How does a protein grip a surface where oily side chains lie right beside charged ones? Covering the first is favorable, but stripping water from the second is costly unless they find new partners. That is the problem posed by our site, a mostly helical patch on a putative transcriptional regulatory protein from Actinomycetota.

The target sequence: MLTCETQGAALARLGRALADPNRCRILVAVLDGVSYPGRLADQLGLSRSNVSNHLACLRGCGLVVATYEGRQVRYSLADAHLARALRELVQVVLAVDTAEPCVDEALR

The starting binder, a nanobody: QVQLVETGGGLVQPGGSLRLSCTASGFTSGGLVRTWYRQAPGKQRELVAVIFSIDGETNYTDSVRGRFTISRDNTKNMVYLQMNSLKPEDTAVYYCNVFSGDSWGQGTQVTVSS

Backbone model:
Amino acid sequence: MLTCETQGAALARLGRALADPNRCRILVAVLDGVSYPGRLADQLGLSRSNVSNHLACLRGCGLVVATYEGRQVRYSLADAHLARALRELVQVVLAVDTAEPCVDEALR
Amino acid sequence: QVQLVETGGGLVQPGGSLRLSCTASGFTSGGLVRTWYRQAPGKQRELVAVIFSIDGETNYTDSVRGRFTISRDNTKNMVYLQMNSLKPEDTAVYYCNVFSGDSWGQGTQVTVSS
């Protein structure tokens, strides 16, 4: 059963997905049109099963969709707004204090 | 329409060096993953190197790791492949690529022979 989340919940889900460097690389590769798990695995230097696990996470978060093309599975971004947002996000330049934690360590 | 122009190939002796350049144009978005491929006679095109613009992370096929270096100049939309300690098995046509690899340039021939 598919449900629509609030905008706040969708943002939080996107944030959790982006917290992994390999998922970020997968997302930008998919944004560039690299749609097949085998090519993603080659580019990232990861096993096919590792890439499949990341893709399953992204699909479960609603960020990518799988389309079957015969024996191959093609992945694409789930929403055009997401694609546009990712293109803008990669342009962002952040000034960060590396001595201050980014994650919520107070809740550990 | 993406236009890719590879330059810098040539004939070189084993142990030599070459620097390949890739000029890419004709795209309005994308280009966040840049790659070099090569194709030796009678073989399939194979990935050589990749660079991700978001973090500068690179990956290489095992046979070139430690000898080749991919780099990117985002301000000029240029990608380079520095090839050191060249071996005869590196002989191939080298192609740069953006996007899913659906558009290819003419490539640049690298020949390593004594």

Every structure and outcome here is a computed prediction, untested at the bench. Numbering runs sequentially along each chain and follows no antibody scheme.

At the start, the binder's CDR1 loop offers backbone hydrogen bonds to target D32. CDR2 sets F52 and I54 against a patch that includes target R25, V28 and L44, while CDR3 reaches target D32 and R39. Each step mutates the best design so far, the incumbent, and is judged against it.

Do G to L at position 31, D to I at position 55 and N to K at position 59 leave binding intact?

Result: No, predicted binding is badly impaired. In the incumbent, G31 and N59 hydrogen bond to target D32 and D42 respectively, and D55 forms a salt bridge with target R25. The variant cannot be placed reliably, and no single mutation can be blamed.

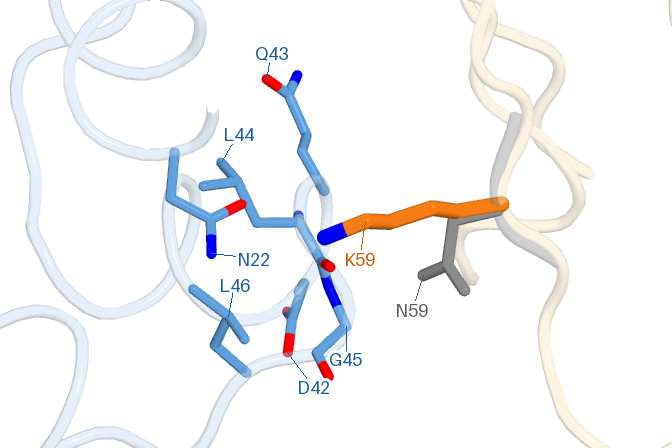
N to K at position 59, overlaid on the earlier pose near target D42 and Q43, with the old side chain gray, the new one orange and target residues blue. These views use one predicted model apiece and draw its polar contacts as dashes; a bond that most other predictions lack is treated as absent in the text.

Would ordering F to E at position 52 with I to R at position 54 give us a better binder?

Result: No, a far worse one is predicted. Binder F52 lies against target R25, Q43 and L44, and binder I54 against target C24, R25, V28 and V90. No dependable complex emerges, plausibly because charges now replace that nonpolar packing.

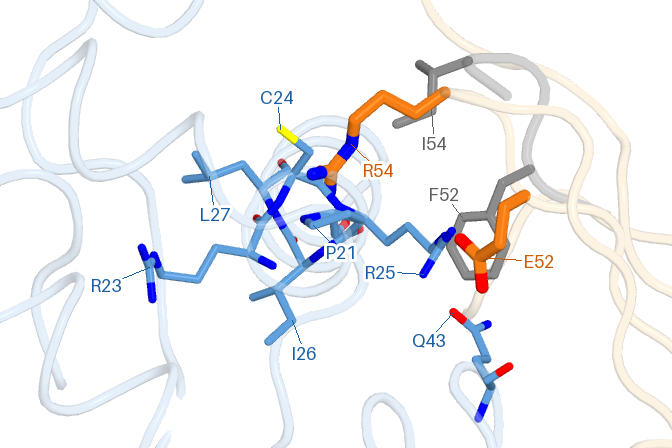
F to E at position 52 and I to R at position 54, overlaid on the earlier pose near target C24, R25 and Q43.

Is binding better or worse with L to V at position 32, F to M at position 52 and S to N at position 100?

Result: Worse; modelled binding drops sharply. Valine may fall short of target V28 and V90, which binder L32 touches, and methionine lacks the ring of binder F52. Binder S100 hydrogen bonds through its backbone to target D32 and R39, but the variant's placement is too uncertain to say whether asparagine does.

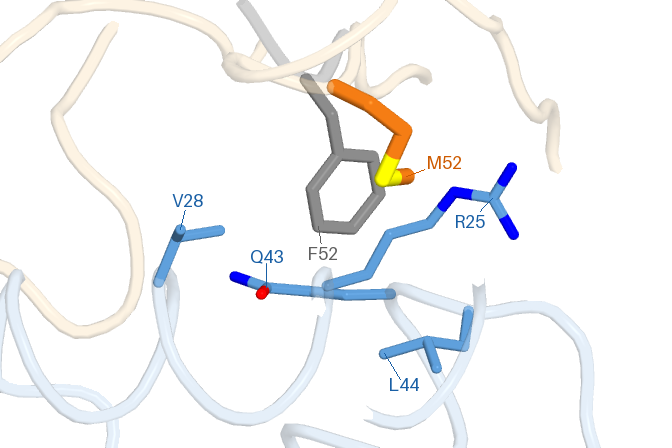
F to M at position 52, set on the earlier pose beside target R25, Q43 and L44.

Gain, loss or no change from G to Q at position 31, D to E at position 55 and F to Y at position 99?

Result: A large predicted loss. Binder G31 and F99 both meet target D32, and glutamate keeps the charge facing target R25 while lengthening its reach. Without a trustworthy structure for the variant, the contacts leave this loss unexplained.

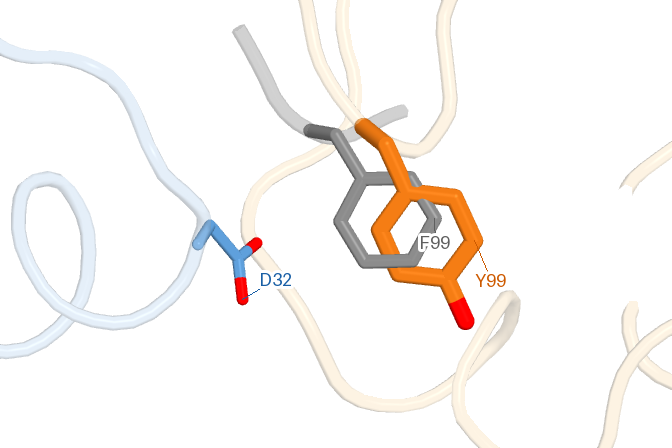
F to Y at position 99, set on the earlier pose beside target D32.

Does binding survive L to R at position 32, F to M at position 52 and D to E at position 55?

Result: No, it is predicted to suffer greatly. Arginine would bring a charge to nonpolar target V28 and V90, while the other mutations alter the neighbors of target R25. Either could matter, but the new contacts are unresolved.

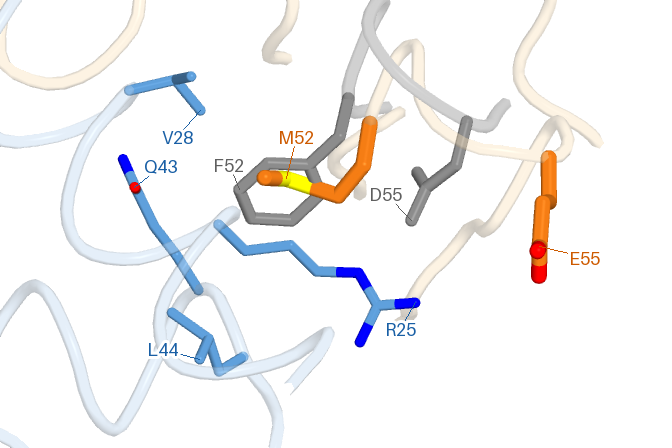
F to M at position 52 and D to E at position 55, overlaid on the earlier pose around target R25.

Would D to Y at position 55, alone, give us a better binder?

Result: No, a much worse one in the prediction, with no settled binding position. Tyrosine cannot make the salt bridge that binder D55 forms with target R25. The lost charge, the added bulk or both may be responsible.

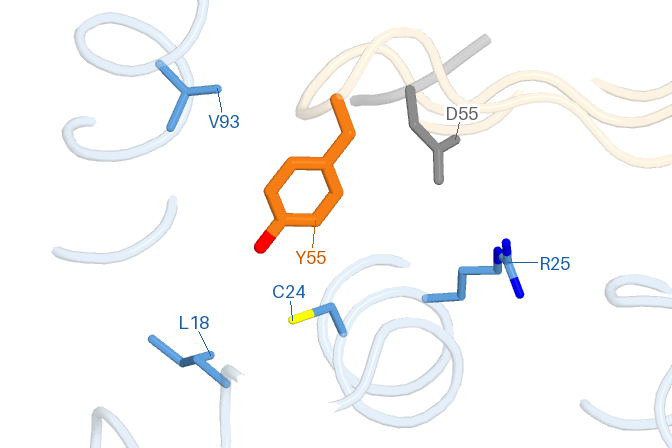
D to Y at position 55, with target L18, C24, R25 and V93.

Suppose we order I to L at position 54: does it bind better or worse than the incumbent?

Result: Worse; predicted binding falls steeply. Leucine is just as large and about as oily as isoleucine, yet the variant finds no convincing fit. We can infer that the surface formed by target C24, R25, V28 and V90 is sensitive to where a side chain branches.

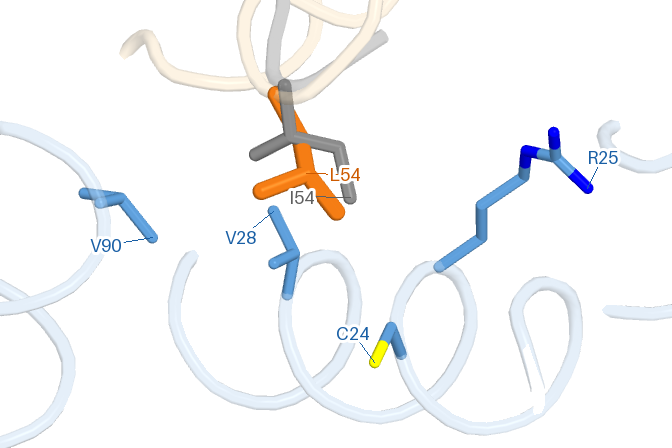
I to L at position 54, with target C24, R25, V28 and V90.

Gain, loss or no change from S to K at position 29, L to Y at position 32 and F to Y at position 99?

Result: A large predicted gain, and this variant becomes the incumbent. Binder S29 only grazed target R87, whereas the longer K29 rests against it. Binder Y32 keeps leucine's contacts with target V28 and V90 and its backbone hydrogen bond to target D32, and now also packs against target L31 and D32. Binder Y99 still meets target D32, while binder V33 loses touch with target V28. Broader packing by CDR1 is a plausible explanation, though no mutation is isolated.

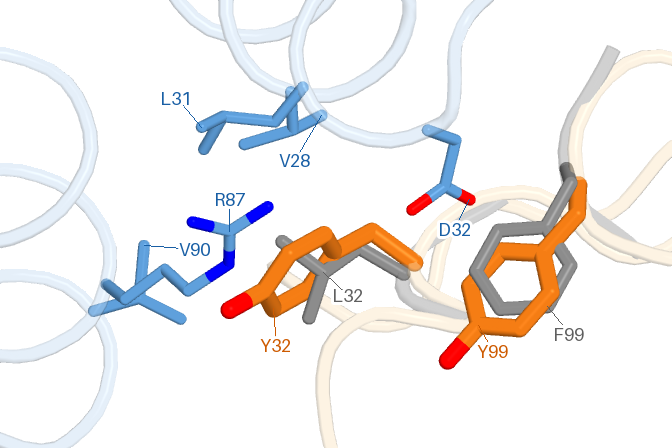
L to Y at position 32 and F to Y at position 99, with target V28, L31, D32 and V90.

Do E to R at position 57 and S to R at position 100 leave binding intact?

Result: No, computed binding is severely weakened. Binder E57 pairs with target R25, and binder S100 sits by target R39. The variant's geometry is uncertain, but each new arginine would face another arginine, so repulsion is a reasonable suspect.

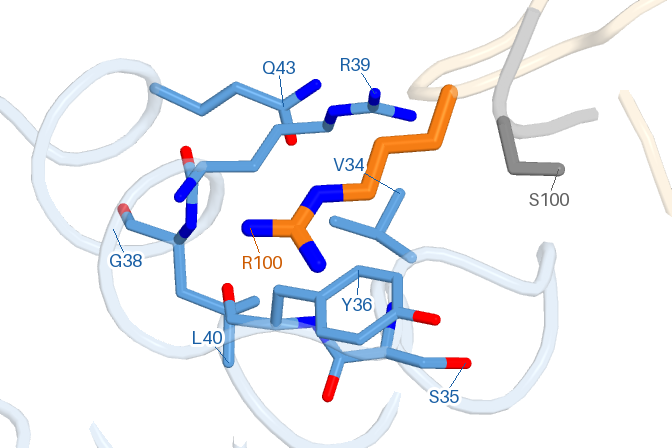
S to R at position 100, placed on the earlier pose near target V34 and R39.

Would ordering V to N at position 50 improve on the incumbent?

Result: No, we expect a far worse binder. Valine packs against target Q43, while asparagine hydrogen bonds to both its side chain and its backbone. Elsewhere, binder F52 gains target V28 and binder L47 loses target D42. Perhaps the new bonds fail to repay the cost of taking an amide out of water.

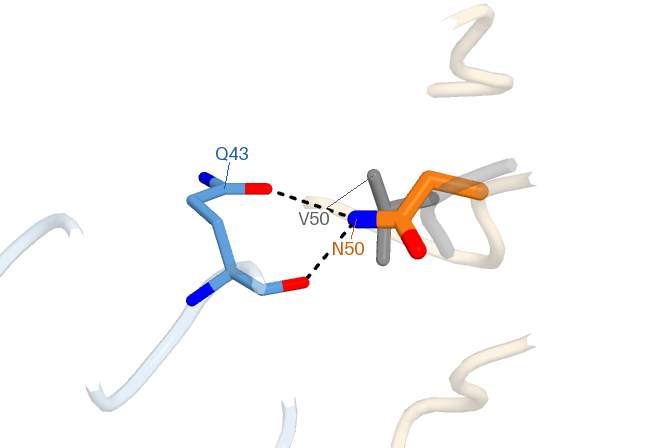
V to N at position 50, with target Q43.

Is binding better or worse with F to L at position 52, N to T at position 59 and S to I at position 100?

Result: Much worse, by prediction, and no clear arrangement emerges. The ring against target R25 disappears, threonine may not reach the backbone of target D42, and isoleucine may crowd target V34 and R39. We cannot separate these possibilities.

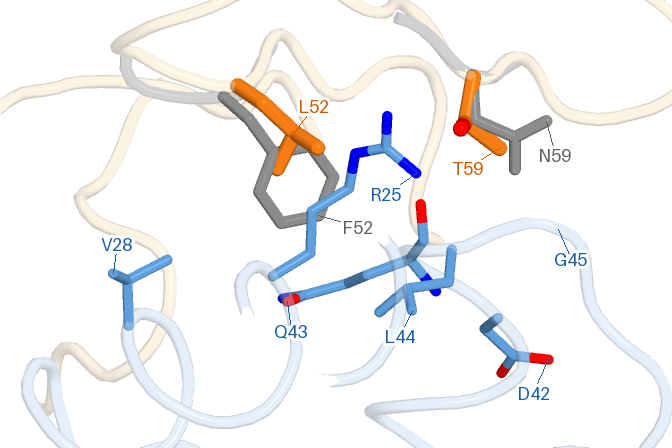
F to L at position 52 and N to T at position 59, on the earlier pose near target R25, D42 and L44.

Gain, loss or no change from F to Y at position 52?

Result: A large loss in modelled binding. One added hydroxyl is enough to leave the binder without a credible placement. Binder F52 sits among target R25, Q43 and L44, and there may be no room or partner for a polar group at its tip.

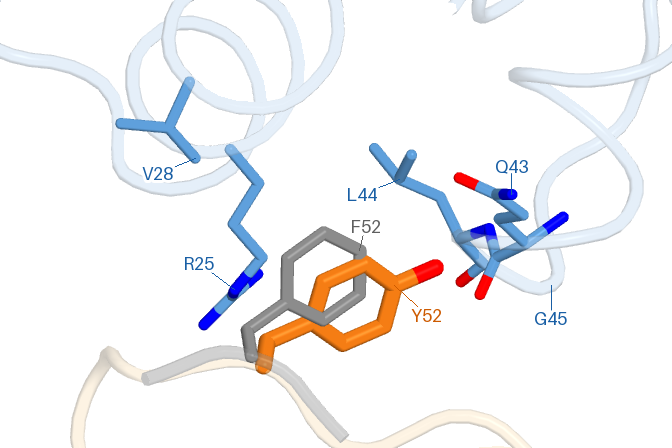
F to Y at position 52, overlaid on the earlier pose among target R25, Q43 and L44.

Does binding withstand Y to Q at position 32, Y to F at position 99 and S to F at position 100?

Result: No, the prediction is heavily impaired binding. The binder gives up the ring covering target V28, L31 and V90, drops a hydroxyl at position 99 and adds bulk near target R39. Lost packing or crowding could explain it, but we have no reliable structure to check.

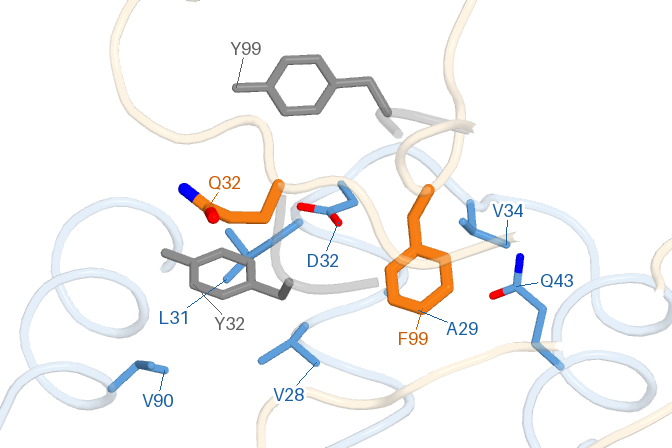
Y to Q at position 32 and Y to F at position 99, on the earlier pose near target V28, L31 and D32.

Would G to I at position 31, F to L at position 52 and D to S at position 55 be worth ordering?

Result: No, the predicted binder is far worse. The mutations remove a flexible glycine beside target D32, along with a ring and a charge beside target R25. Any might contribute, and where the variant sits remains unclear.

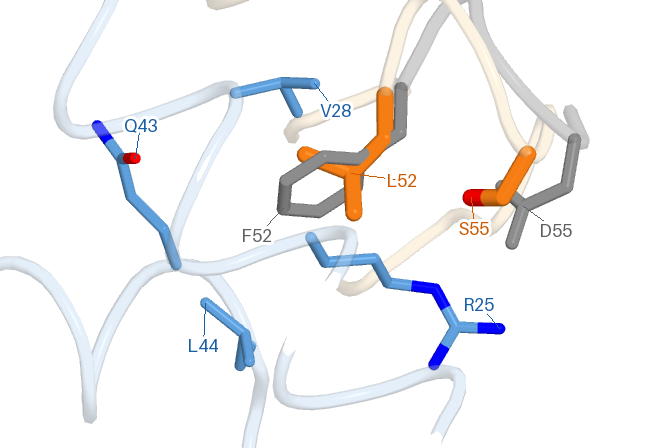
F to L at position 52 and D to S at position 55, on the earlier pose near target R25 and L44.

With Y to F at position 99 and S to D at position 100, is binding better or worse?

Result: Better; predicted binding improves, and both mutations enter the incumbent. Position 99 packs against target D32 with either ring. Binder D100 gives up serine's backbone hydrogen bonds to target D32 and R39, stays against target V34 and forms a salt bridge with target R39. That charge pairing is a likely contributor, though the two mutations arrive together.

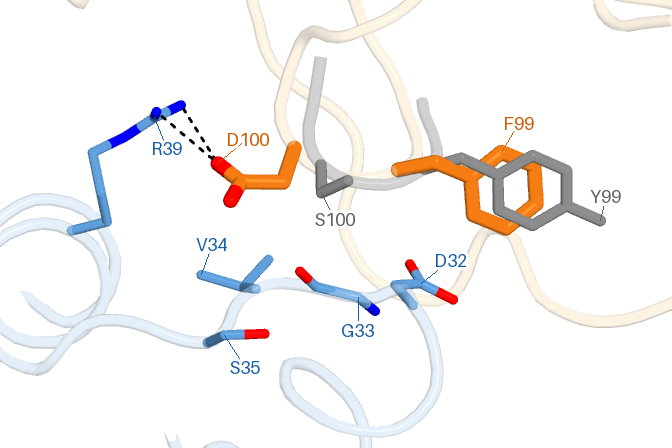
Y to F at position 99 and S to D at position 100, with target D32, V34 and R39.

Gain, loss or no change from Y to W at position 32, V to W at position 33 and F to N at position 99?

Result: A heavy computed loss, with no well-defined complex. Binder Y32 and V33 hold target D32 through their backbones, and adjacent tryptophans might push that loop away. Asparagine also removes the ring that binder F99 lays against the same residue.

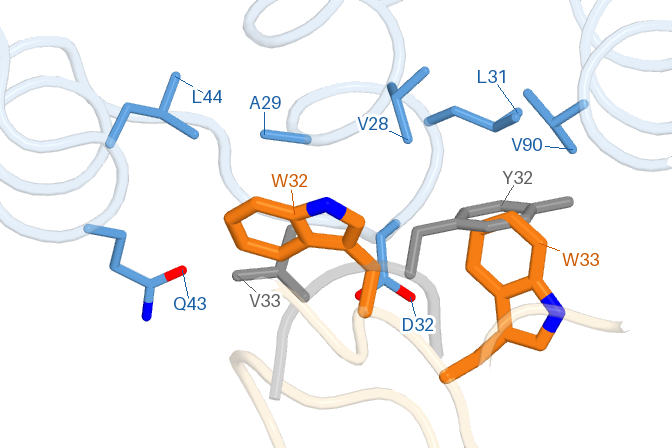
Y to W at position 32 and V to W at position 33, with target V28, A29 and D32.

Do F to I at position 52 and D to R at position 55 leave binding intact?

Result: No, predicted binding deteriorates greatly. Target R25 loses an aromatic neighbor and would face a positive charge where it had a negative partner. This reading fits the earlier single mutations at both positions, although the variant's own contacts cannot be established.

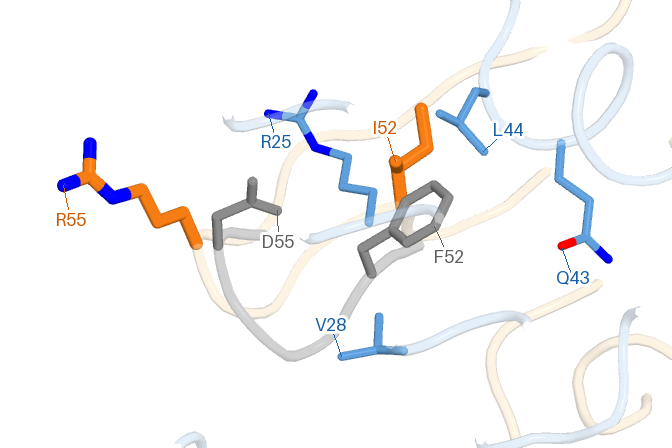
F to I at position 52 and D to R at position 55, overlaid on the earlier pose around target R25.

Would ordering E to F at position 57 give us a better binder than we have now?

Result: Yes, a better binder is predicted, and it becomes the incumbent. Going into this step, binder E57 touches target R25 but no longer forms its earlier salt bridge. Phenylalanine keeps that contact and reaches target L44. Binder F52 exchanges target Q43 for V28, and binder L47 picks up target Q43. A ring apparently serves better here than an unpaired charge.

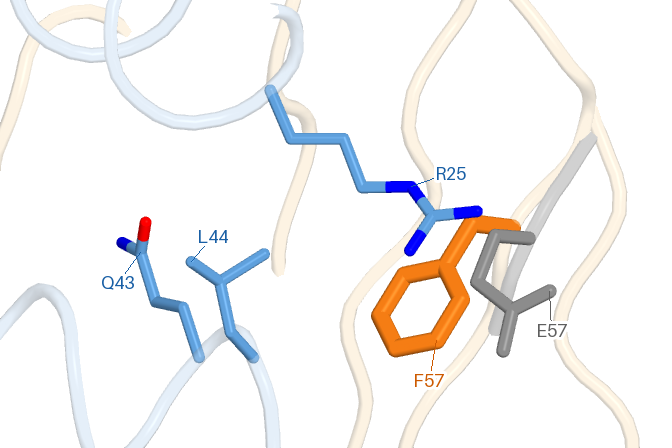
E to F at position 57, with target R25, Q43 and L44.

The best design overall carries K29, Y32, F57 and D100, with position 99 back at its original phenylalanine, and is predicted to bind far better than the start.

Its sequence: QVQLVETGGGLVQPGGSLRLSCTASGFTKGGYVRTWYRQAPGKQRELVAVIFSIDGFTNYTDSVRGRFTISRDNTKNMVYLQMNSLKPEDTAVYYCNVFDGDSWGQGTQVTVSS

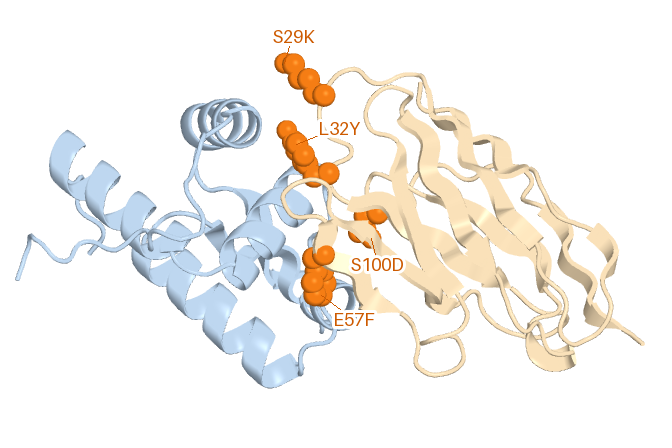
The whole final complex, with the target pale blue, the binder pale orange and side chains that differ from the start as orange spheres.

So what does this target want from a binder? The predictions favor a closely fitted nonpolar center in CDR2, with F52, I54 and F57 covering the patch around target R25, V28 and L44, and binder D55 answering the charge of that arginine. Beside target Q43, they prefer valine to asparagine at position 50. Each of these preferences has a single mutation behind it.

On the weaker evidence of combined mutations, they also favor tyrosine at position 32 across target V28, L31 and V90, lysine at position 29 against target R87, and aspartate at position 100 facing target R39. Target D32 is held by the backbone of binder positions 31 to 33, with an aromatic ring at position 99 alongside.

The predictions advise against reshaping binder F52 or I54 even subtly, or giving up binder D55. More tentatively, they disfavor arginines facing target R25 or R39, and paired tryptophans in CDR1.